Mutating a minibinder against a STAS/SEC14 domain-containing protein from Microscilla

Target sequence: METLRSTPFIITYLDAVNKLLVDVWQEGSQGMNPENFKTTLTQWKQLVIENAVTAALIDARQMKFMIDPDLQEWSGVHVAAPAAEAGLRKMATLLPTSIFEKVSVQQTINEHPDRVQLKRQYFDSENEAKQWLLG

Starting binder sequence: SKTLKELKKLVKEAGEKELEEILEKYGKKLKDPKTDPSPKFNIYFYIYQKAMAKIEETEEESDDPEEVELLADIADIALDEMKELAKKL

Structure prediction before any mutation:
């Protein structure tokens, strides 16, 4: 995999053969604020578009930034929806096992009825997540 | 609405200003039957995360077991609501 960006907050890898973008949130994300979170996700959207990404793996197991509900809504409208329009079809998010056991869900983003559906699911196993993304 | 009323009571009793502000800001969405399950799930997840972080802070700084128990009750309610909302996603 090729490293596309590396910051104290997040490292992004591309598997170009599988059109898979892999993001690994870092403990340095504890120092984030809403503004640099928005910038980080806007850059993520651009990477999805530029590399024709169809599957994304988001490793949030070490993430220390708590996304408030307004910021979560913003990301759905301004990042996930445009990424889905550009060709993104599946997103897998890795959570710590303790949290995953409590909140296992599969989600479909339909905030804009005119937009292509994006499938989202939580995992605590990288292997299971990749199997679901590529399988 | 019973869940939100109980949550507000516990948060006030715990004296947790940040959690009070979260419930004030997002309470309308939680009460609105027209709000989709996903936004409601995200609000309860945020409440859960904040309550759990505050438990850790309280145990390290003040070791106030009464406040820890109130925060744990808040976290449990948020988690129960997340589980119910997850069934609708």

All structures and changes in binding described here are computed predictions, not measurements.

Step 1. The starting binder is the first parent, the design each new variant has to beat. Its Y26 rests against target P69 and D70 and hydrogen-bonds to D70, its F45 touches target I99, its Q49 target M66, and its L89 target V105 and Q107. What happens with Y26K, F45Y, Q49F and L89T together?

Prediction: A large loss, so the parent stays. The binder shifts on the target. Its K26 forms salt bridges with target D70 and E73, Y45 keeps target I99, F49 reaches target M66 and I99, and T89 only grazes the surface. The new charge pairs may be poor compensation for the tyrosine ring, but the loss cannot be assigned to any one mutation.

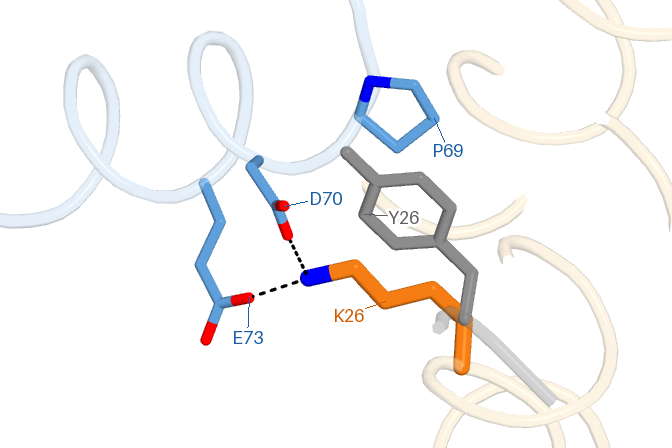
Y26K beside target P69, D70 and E73, with the old binder laid onto the new pose, the old side chain in gray, the new one in orange and target residues in blue. Throughout, dashed lines are the polar contacts of just the one model drawn; the text counts only contacts that most of the models share.

Step 2. In the binder's third helix, N42 touches target Q72, and Y46 lies along target M66, I67, D68 and P69, where a loop runs into a helix. How does N42Q with Y46E fare?

Prediction: The variant is far inferior by the score and is dropped. It cannot be placed reliably on the target. Glutamate removes a broad ring and would bring negative charge near target D68, a plausible cause, though N42Q may contribute.

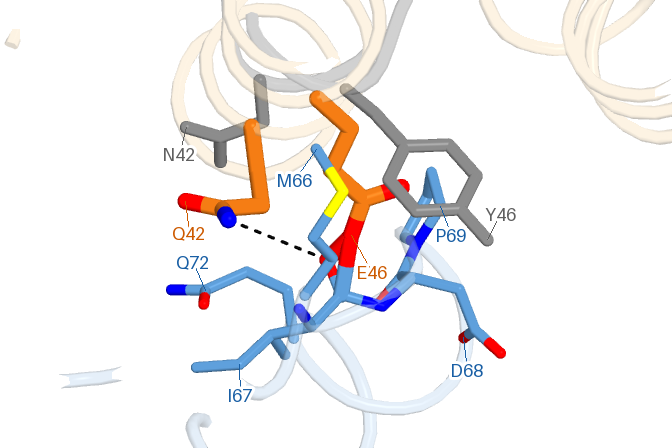
Y46E and N42Q with target M66, I67, D68, P69 and Q72.

Step 3. Binder I43, also in the third helix, touches target P69. What does I43V do?

Prediction: Essentially no change, and the parent is kept. Binder V43 still reaches the proline, so the extra carbon of isoleucine seems to add little.

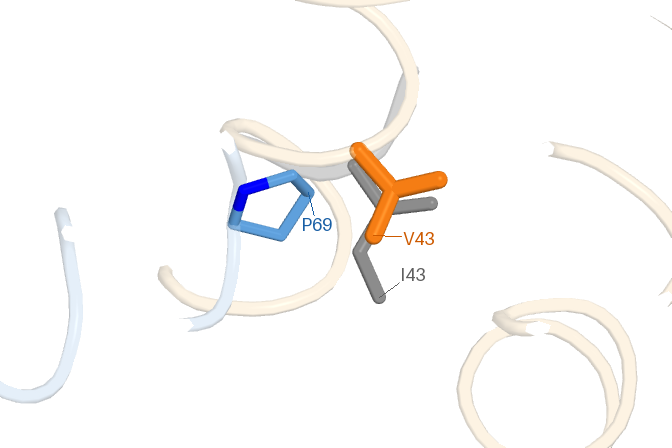
I43V next to target P69.

Step 4. Binder K25 forms a salt bridge with target D70, and its neighbour Y26 contacts target P69 and D70. Binder Q49 touches target M66, and binder L79 touches target K102. What is the effect of K25A, Y26S, Q49Y and L79I?

Prediction: The effect is strongly negative, and none of the four is kept. No dependable bound arrangement emerges. Shortening binder residues 25 and 26 probably removes the hold on target D70, although the other two mutations are not tested separately.

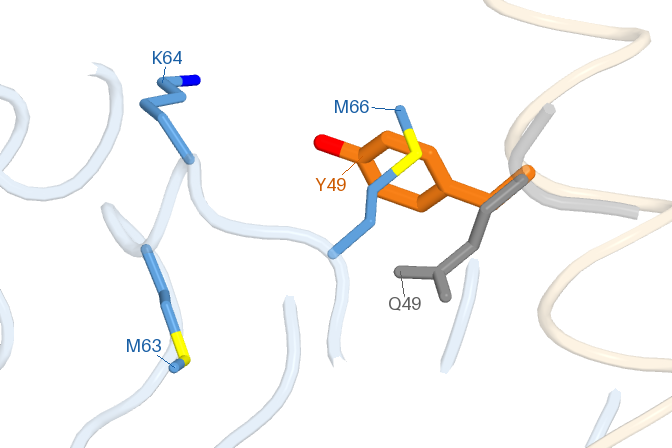
Q49Y near target M63, K64 and M66, with the variant laid onto the parent's pose.

Step 5. Binder Y46 covers the target from M66 to P69. What follows from Y46G alone?

Prediction: A large loss, which leaves the parent in place. The position of the binder on the target becomes uncertain, and this time a single mutation is responsible. Glycine gives up all the side-chain packing and is also a poor helix former, and both probably matter.

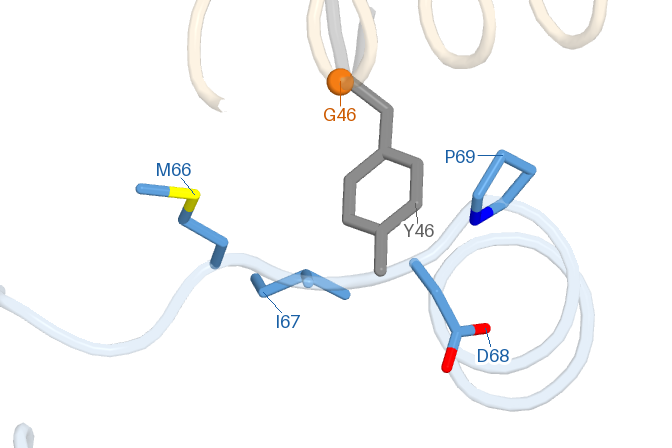
Y46G with target M66, I67, D68 and P69, the variant laid onto the parent's pose.

Step 6. Binder D32 sits in a loop with no lasting target contact, while L79, in the binder's fourth helix, leans on target K102. How do D32N and L79A compare with the parent?

Prediction: A gain, and this variant becomes the parent. Binder A79 still touches target K102, N32 remains off the interface, and F45 picks up target V103. The smaller alanine may let the binder settle closer to that target helix. Removing a negative charge at 32 could also help, so the credit stays with the pair.

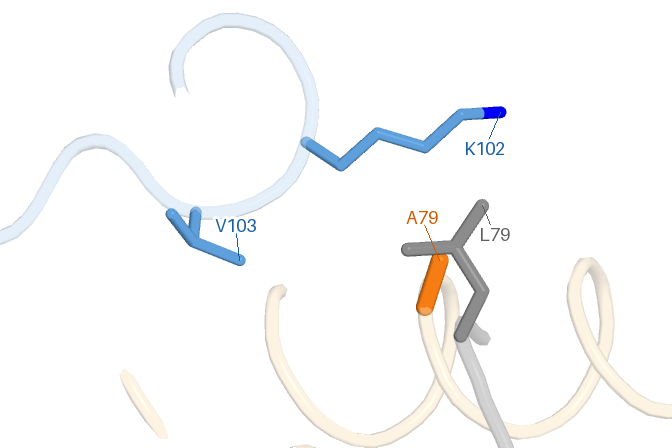
L79A beside target K102 and V103.

Step 7. Y48, in the binder's third helix, also lies against target K102. What does Y48L bring?

Prediction: The effect is positive, and Y48L is carried forward. Binder L48 keeps the contact, M52 and A75 now join it around target K102, and F45 reaches target L95. A lysine has a long hydrocarbon stem that suits nonpolar neighbours, and replacing the bulky ring probably lets more of the binder close around it.

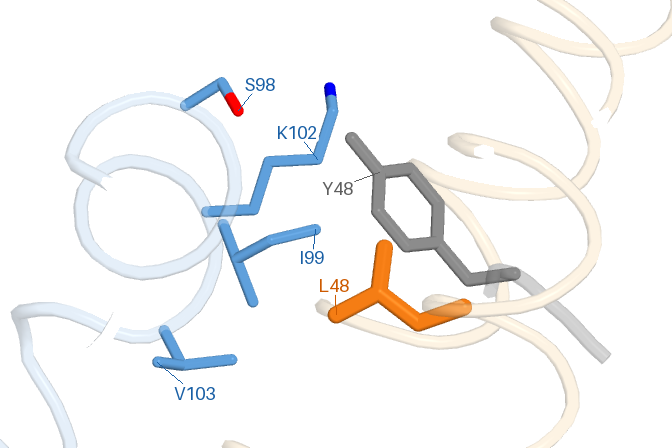
Y48L with target S98, I99, K102 and V103.

Step 8. P65, in the binder's fourth helix, has no regular contact with the target. Does P65A matter?

Prediction: The effect is neutral, and the parent stands. Binder A65 makes no steady contact either, and any change in the helix appears not to reach the interface.

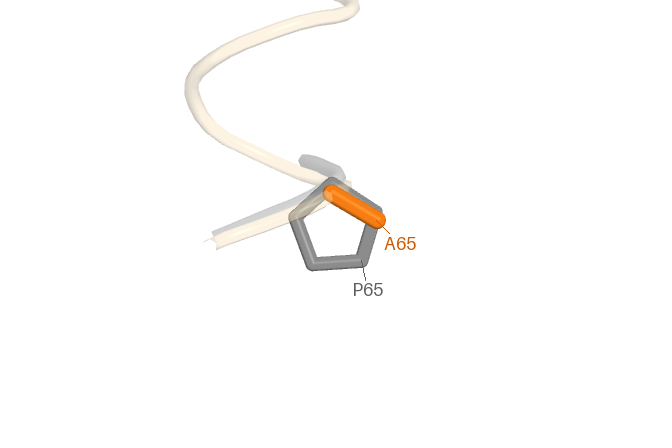
P65A, with no target residue close enough to be drawn.

Step 9. Binder I43 still touches target P69. What does I43V do in the present parent?

Prediction: Again the two designs are about level, so isoleucine stays. Valine keeps the contact, and the changes around target K102 do not seem to have altered what this position needs.

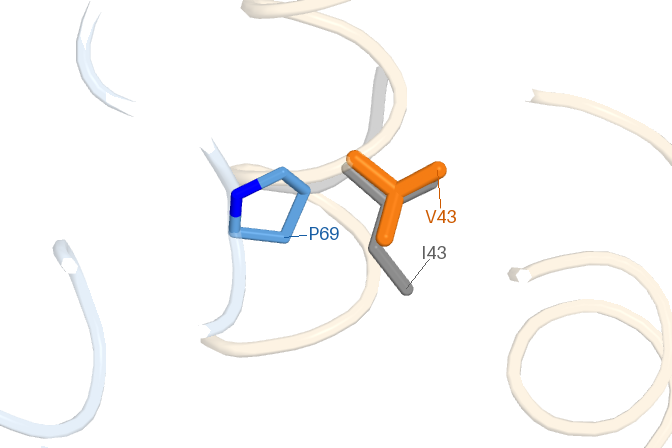
I43V and target P69.

Step 10. K50, in the binder's third helix, lies against target M66. What comes of K50Y?

Prediction: No appreciable change, and the mutation is not kept. Binder Y50 touches the same methionine. A lysine stem and an aromatic ring apparently serve equally well here, which suggests the charge is not essential.

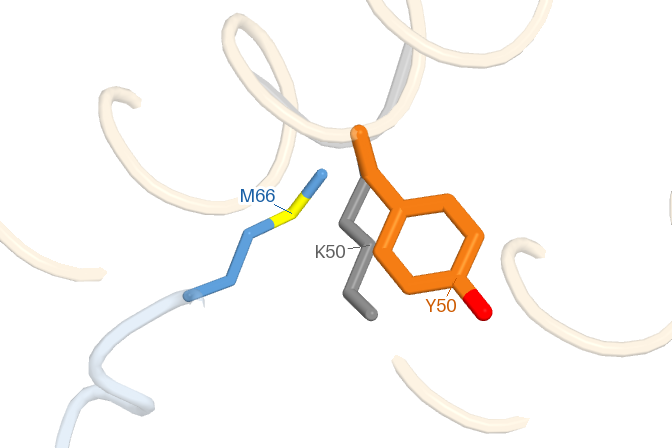
K50Y beside target M66.

Step 11. Binder I43 contacts target P69, while L89, the binder's terminal residue, no longer has a steady partner. How do I43M and L89R perform?

Prediction: The variant roughly ties with the parent, which is retained. Binder M43 keeps target P69, and R89 hydrogen-bonds to target Q107 and touches I109. Meanwhile the salt bridge from binder K29 to target E73 disappears. These changes may offset each other, or contacts made by a mobile chain end may be worth little.

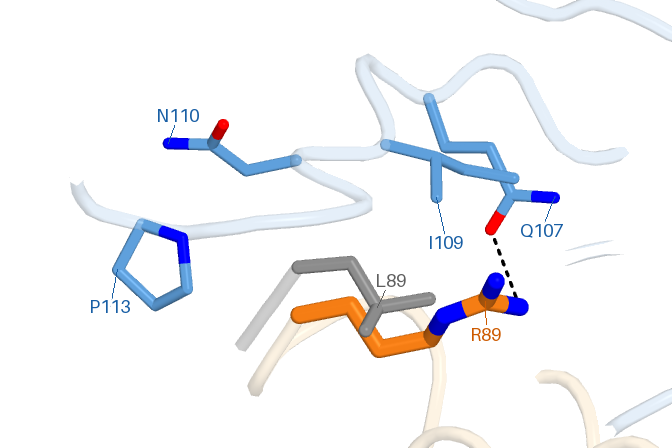
L89R with target Q107, I109, N110 and P113.

Step 12. Binder D36, E60 and L89 have no persistent target contacts, and A53, in the third helix, only just reaches target M66. What is the result of D36K, A53Q, E60R and L89M?

Prediction: The variant is superior by the score, and all four mutations pass into the new parent. Binder Q53 now rests properly against target M66, while K36, R60 and M89 hold no steady contact. The longer glutamine is the visible improvement. Replacing two acids with bases might also suit the target's acidic patch from a distance, but nothing separates these explanations.

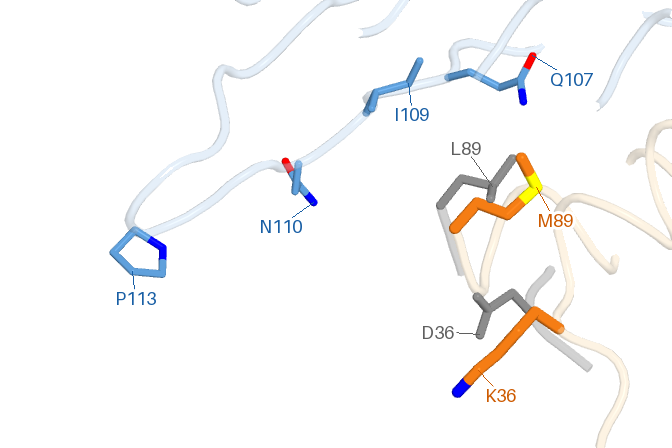
L89M and D36K, with target Q107, I109, N110 and P113.

Step 13. In this parent, binder F41 touches target Y122, I43 touches target P69, Q53 touches target M66, and M89 has no fixed partner. What about F41W, I43V, Q53E and M89L?

Prediction: There is little difference, so the parent remains. Binder W41, V43 and E53 keep their predecessors' partners, and L89 adds target I109. Barring effects that cancel, position 41 seems to accept a larger ring and position 53 an acid of similar length.

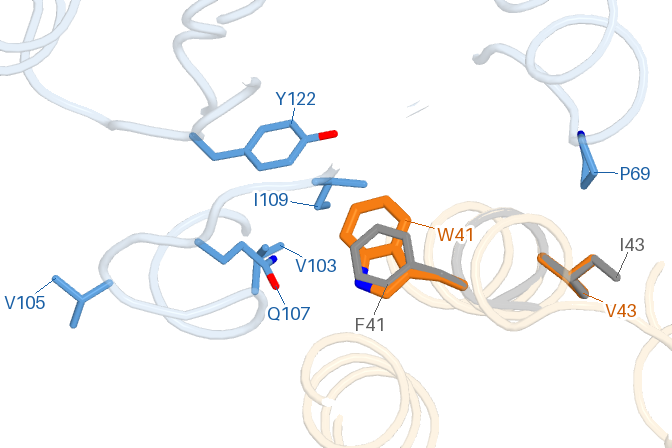
F41W and I43V with target P69, V103, V105, Q107, I109 and Y122.

Step 14. Binder F45 now contacts target L95 and Y122, Y46 spans target M66 to P69, L48 touches target K102, and Q53 touches target M66. Where do F45L, Y46F, L48Y and Q53E lead?

Prediction: To a large loss, and the set is discarded. Binder L45 merely brushes target V103, F46 loses target M66, and E53 keeps its contact. Binder Y48 still touches target K102, but M52 and A75 leave that lysine and the salt bridge to it from binder D76 breaks. This fits the crowding inferred in step 7, though the mutations at 45 and 46 may be costly too.

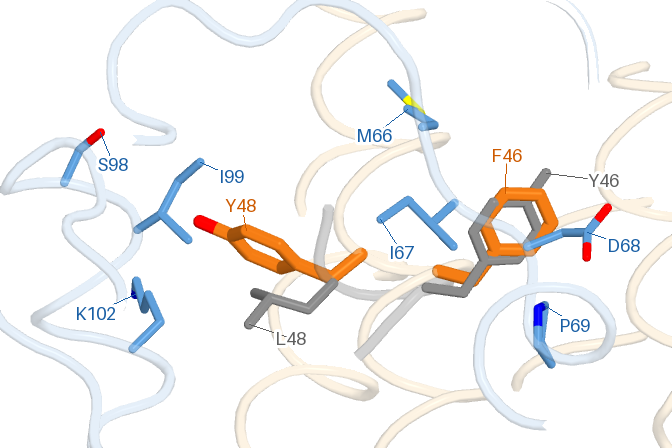
Y46F and L48Y with target M66, I67, D68, P69, S98, I99 and K102.

Step 15. Binder K25 pairs with target D70, and Y26 hydrogen-bonds to it while resting on target P69. Binder F45 contacts target L95 and Y122, and A79 contacts target K102. How do K25R, Y26F, F45I and A79V fare?

Prediction: They are far inferior by the score and are not adopted. Binder R25 bridges to target D68 and D70, and K29 also pairs with target D70, but F26 lacks the hydroxyl for the hydrogen bond. Binder I45 touches target V103 in place of the old partners. Binder V79 stays against target K102, while A75 and D76 lose it. The added salt bridges apparently cannot make up for these losses, whose separate weights are unknown.

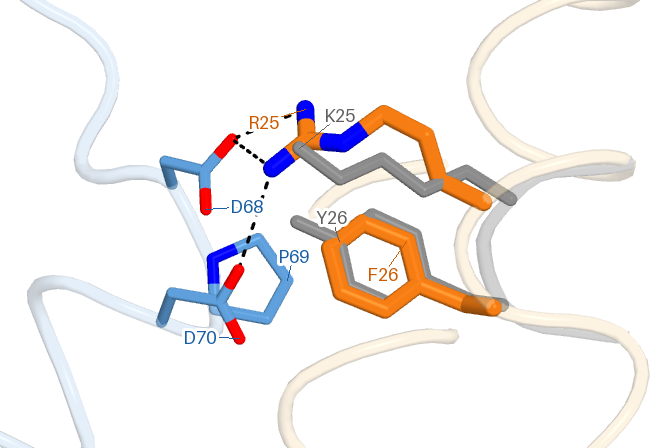
Y26F and K25R with target D68, P69 and D70.

Step 16. Binder I43 and Y46 both touch target P69, and Y46 also covers target M66, I67 and D68. What happens with I43L and Y46N?

Prediction: The effect is heavily negative, and the parent is unchanged. Binder N46 touches target M66 and hydrogen-bonds to the backbone of I67, but it no longer reaches the proline, which binder L43 hardly meets. Binder K25 and Y26 lose target D70, with Y26 moving to target D68 and K29 taking up D70. Poor cover of target P69 probably unsettles this whole patch.

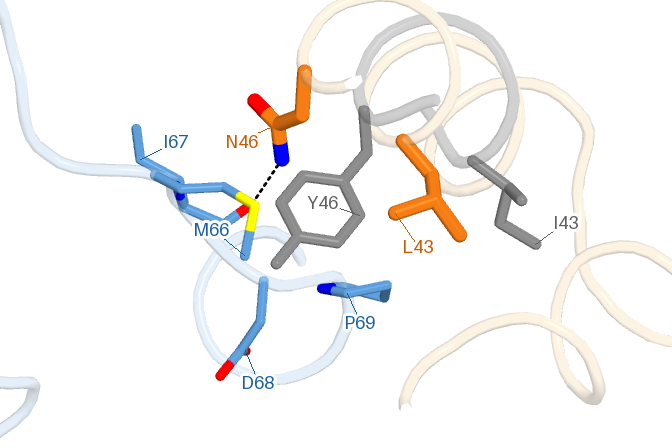
Y46N and I43L with target M66, I67, D68 and P69.

Step 17. Binder F41 lies against target Y122, and binder Y46 along target M66 to P69. What is the effect of F41Y with Y46K?

Prediction: A large loss, so neither is kept. Binder Y41 makes only glancing contacts. Binder K46 touches target M66 and P69 and hydrogen-bonds to the M66 backbone, but no longer packs against target I67 or D68. Binder K25 and Y26 lose their polar links to target D70, and K29 switches from target E73 to D70. A flexible lysine seems a poor substitute for a flat ring even near acids, though F41Y may share the cost.

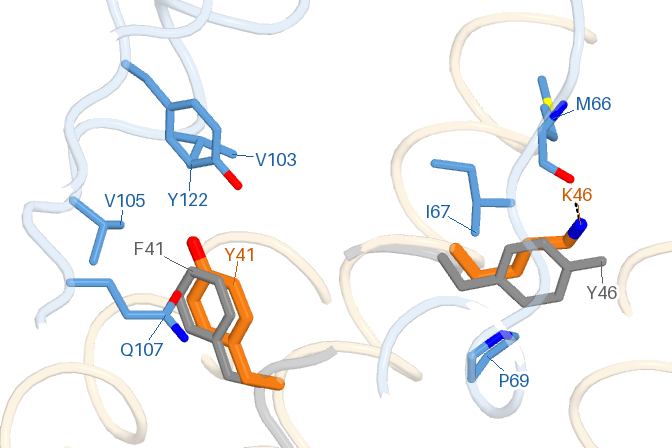
Y46K and F41Y with target M66, I67, P69, V103, V105, Q107 and Y122.

Step 18. From the binder's second helix, Y26 lies against target P69 and D70 and hydrogen-bonds to D70. What does Y26V do by itself?

Prediction: It is far inferior by the score, and tyrosine stays. Binder V26 has no lasting contact with the target. Valine is probably too short to reach, and it has no hydroxyl. This single mutation supports the idea that replacing Y26 contributed to the losses in steps 1, 4 and 15.

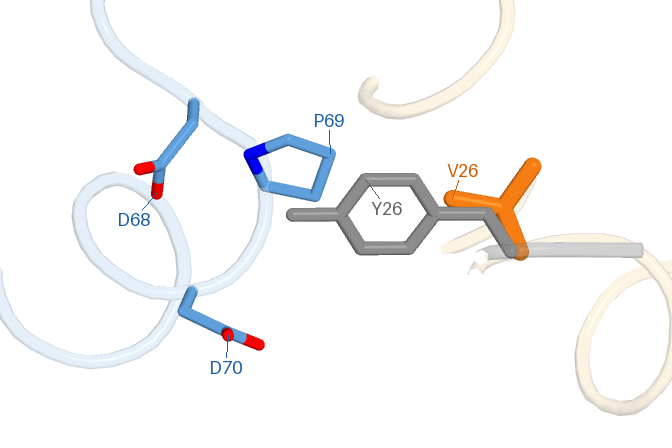
Y26V with target D68, P69 and D70.

Step 19. Binder Y46 contacts target M66, I67, D68 and P69. How does Y46I alone compare?

Prediction: The effect is strongly negative, and the parent is kept. Binder I46 retains target M66, D68 and P69 but loses I67, while binder K29 gains a salt bridge to target D70. That modest change in contacts does not fully explain so large a loss. The site probably needs the shape and reach of tyrosine as well as a hydrophobic surface.

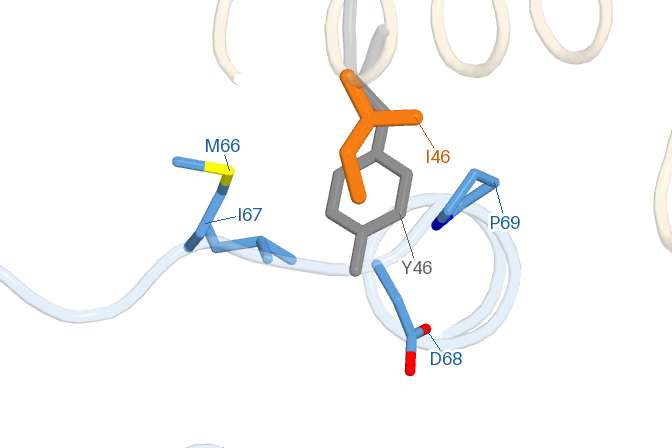
Y46I with target M66, I67, D68 and P69.

The best design overall is the one from step 12, carrying D32N, D36K, Y48L, A53Q, E60R, L79A and L89M. It shows a large predicted gain over the starting binder, and its interface is modelled with confidence.

Final binder sequence: SKTLKELKKLVKEAGEKELEEILEKYGKKLKNPKTKPSPKFNIYFYILQKAMQKIEETERESDDPEEVELLADIADIAADEMKELAKKM

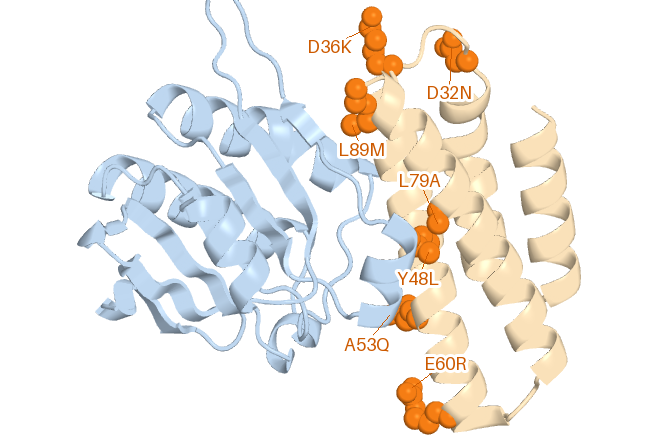
The whole final complex, with the target in pale blue, the binder in pale orange and the side chains that differ from the start as orange spheres.

For the target stretch from M66 to D70, the predictions favor two binder tyrosines. Y46 lies along target M66 to P69, and Y26 covers target P69 while hydrogen-bonding to D70. Every variant that replaces either has a large predicted loss, although phenylalanine is tried only alongside other mutations. Binder K25 and K29 flank this patch with salt bridges to target D70 and E73.

Around target K102, the predictions favor compact nonpolar side chains: leucine rather than tyrosine at binder position 48 and, less certainly, alanine at 79. These appear to leave room for binder M52 and A75 to pack against the lysine and for D76 to pair with its charge. Nearby, binder F41 and F45 meet target Y122, F45 also meets target L95, and binder M82 meets target V103. An aromatic ring at 45 is the safer choice, though no step isolates it.

Other binder positions look more forgiving. Isoleucine, valine or methionine serves at 43, and lysine or tyrosine at 50. Glutamine or glutamate at 53 reaches target M66, and extra contacts from 89 bring no evident benefit. The predictions argue against replacing either key tyrosine, crowding target K102, or trading close aromatic packing for additional salt bridges.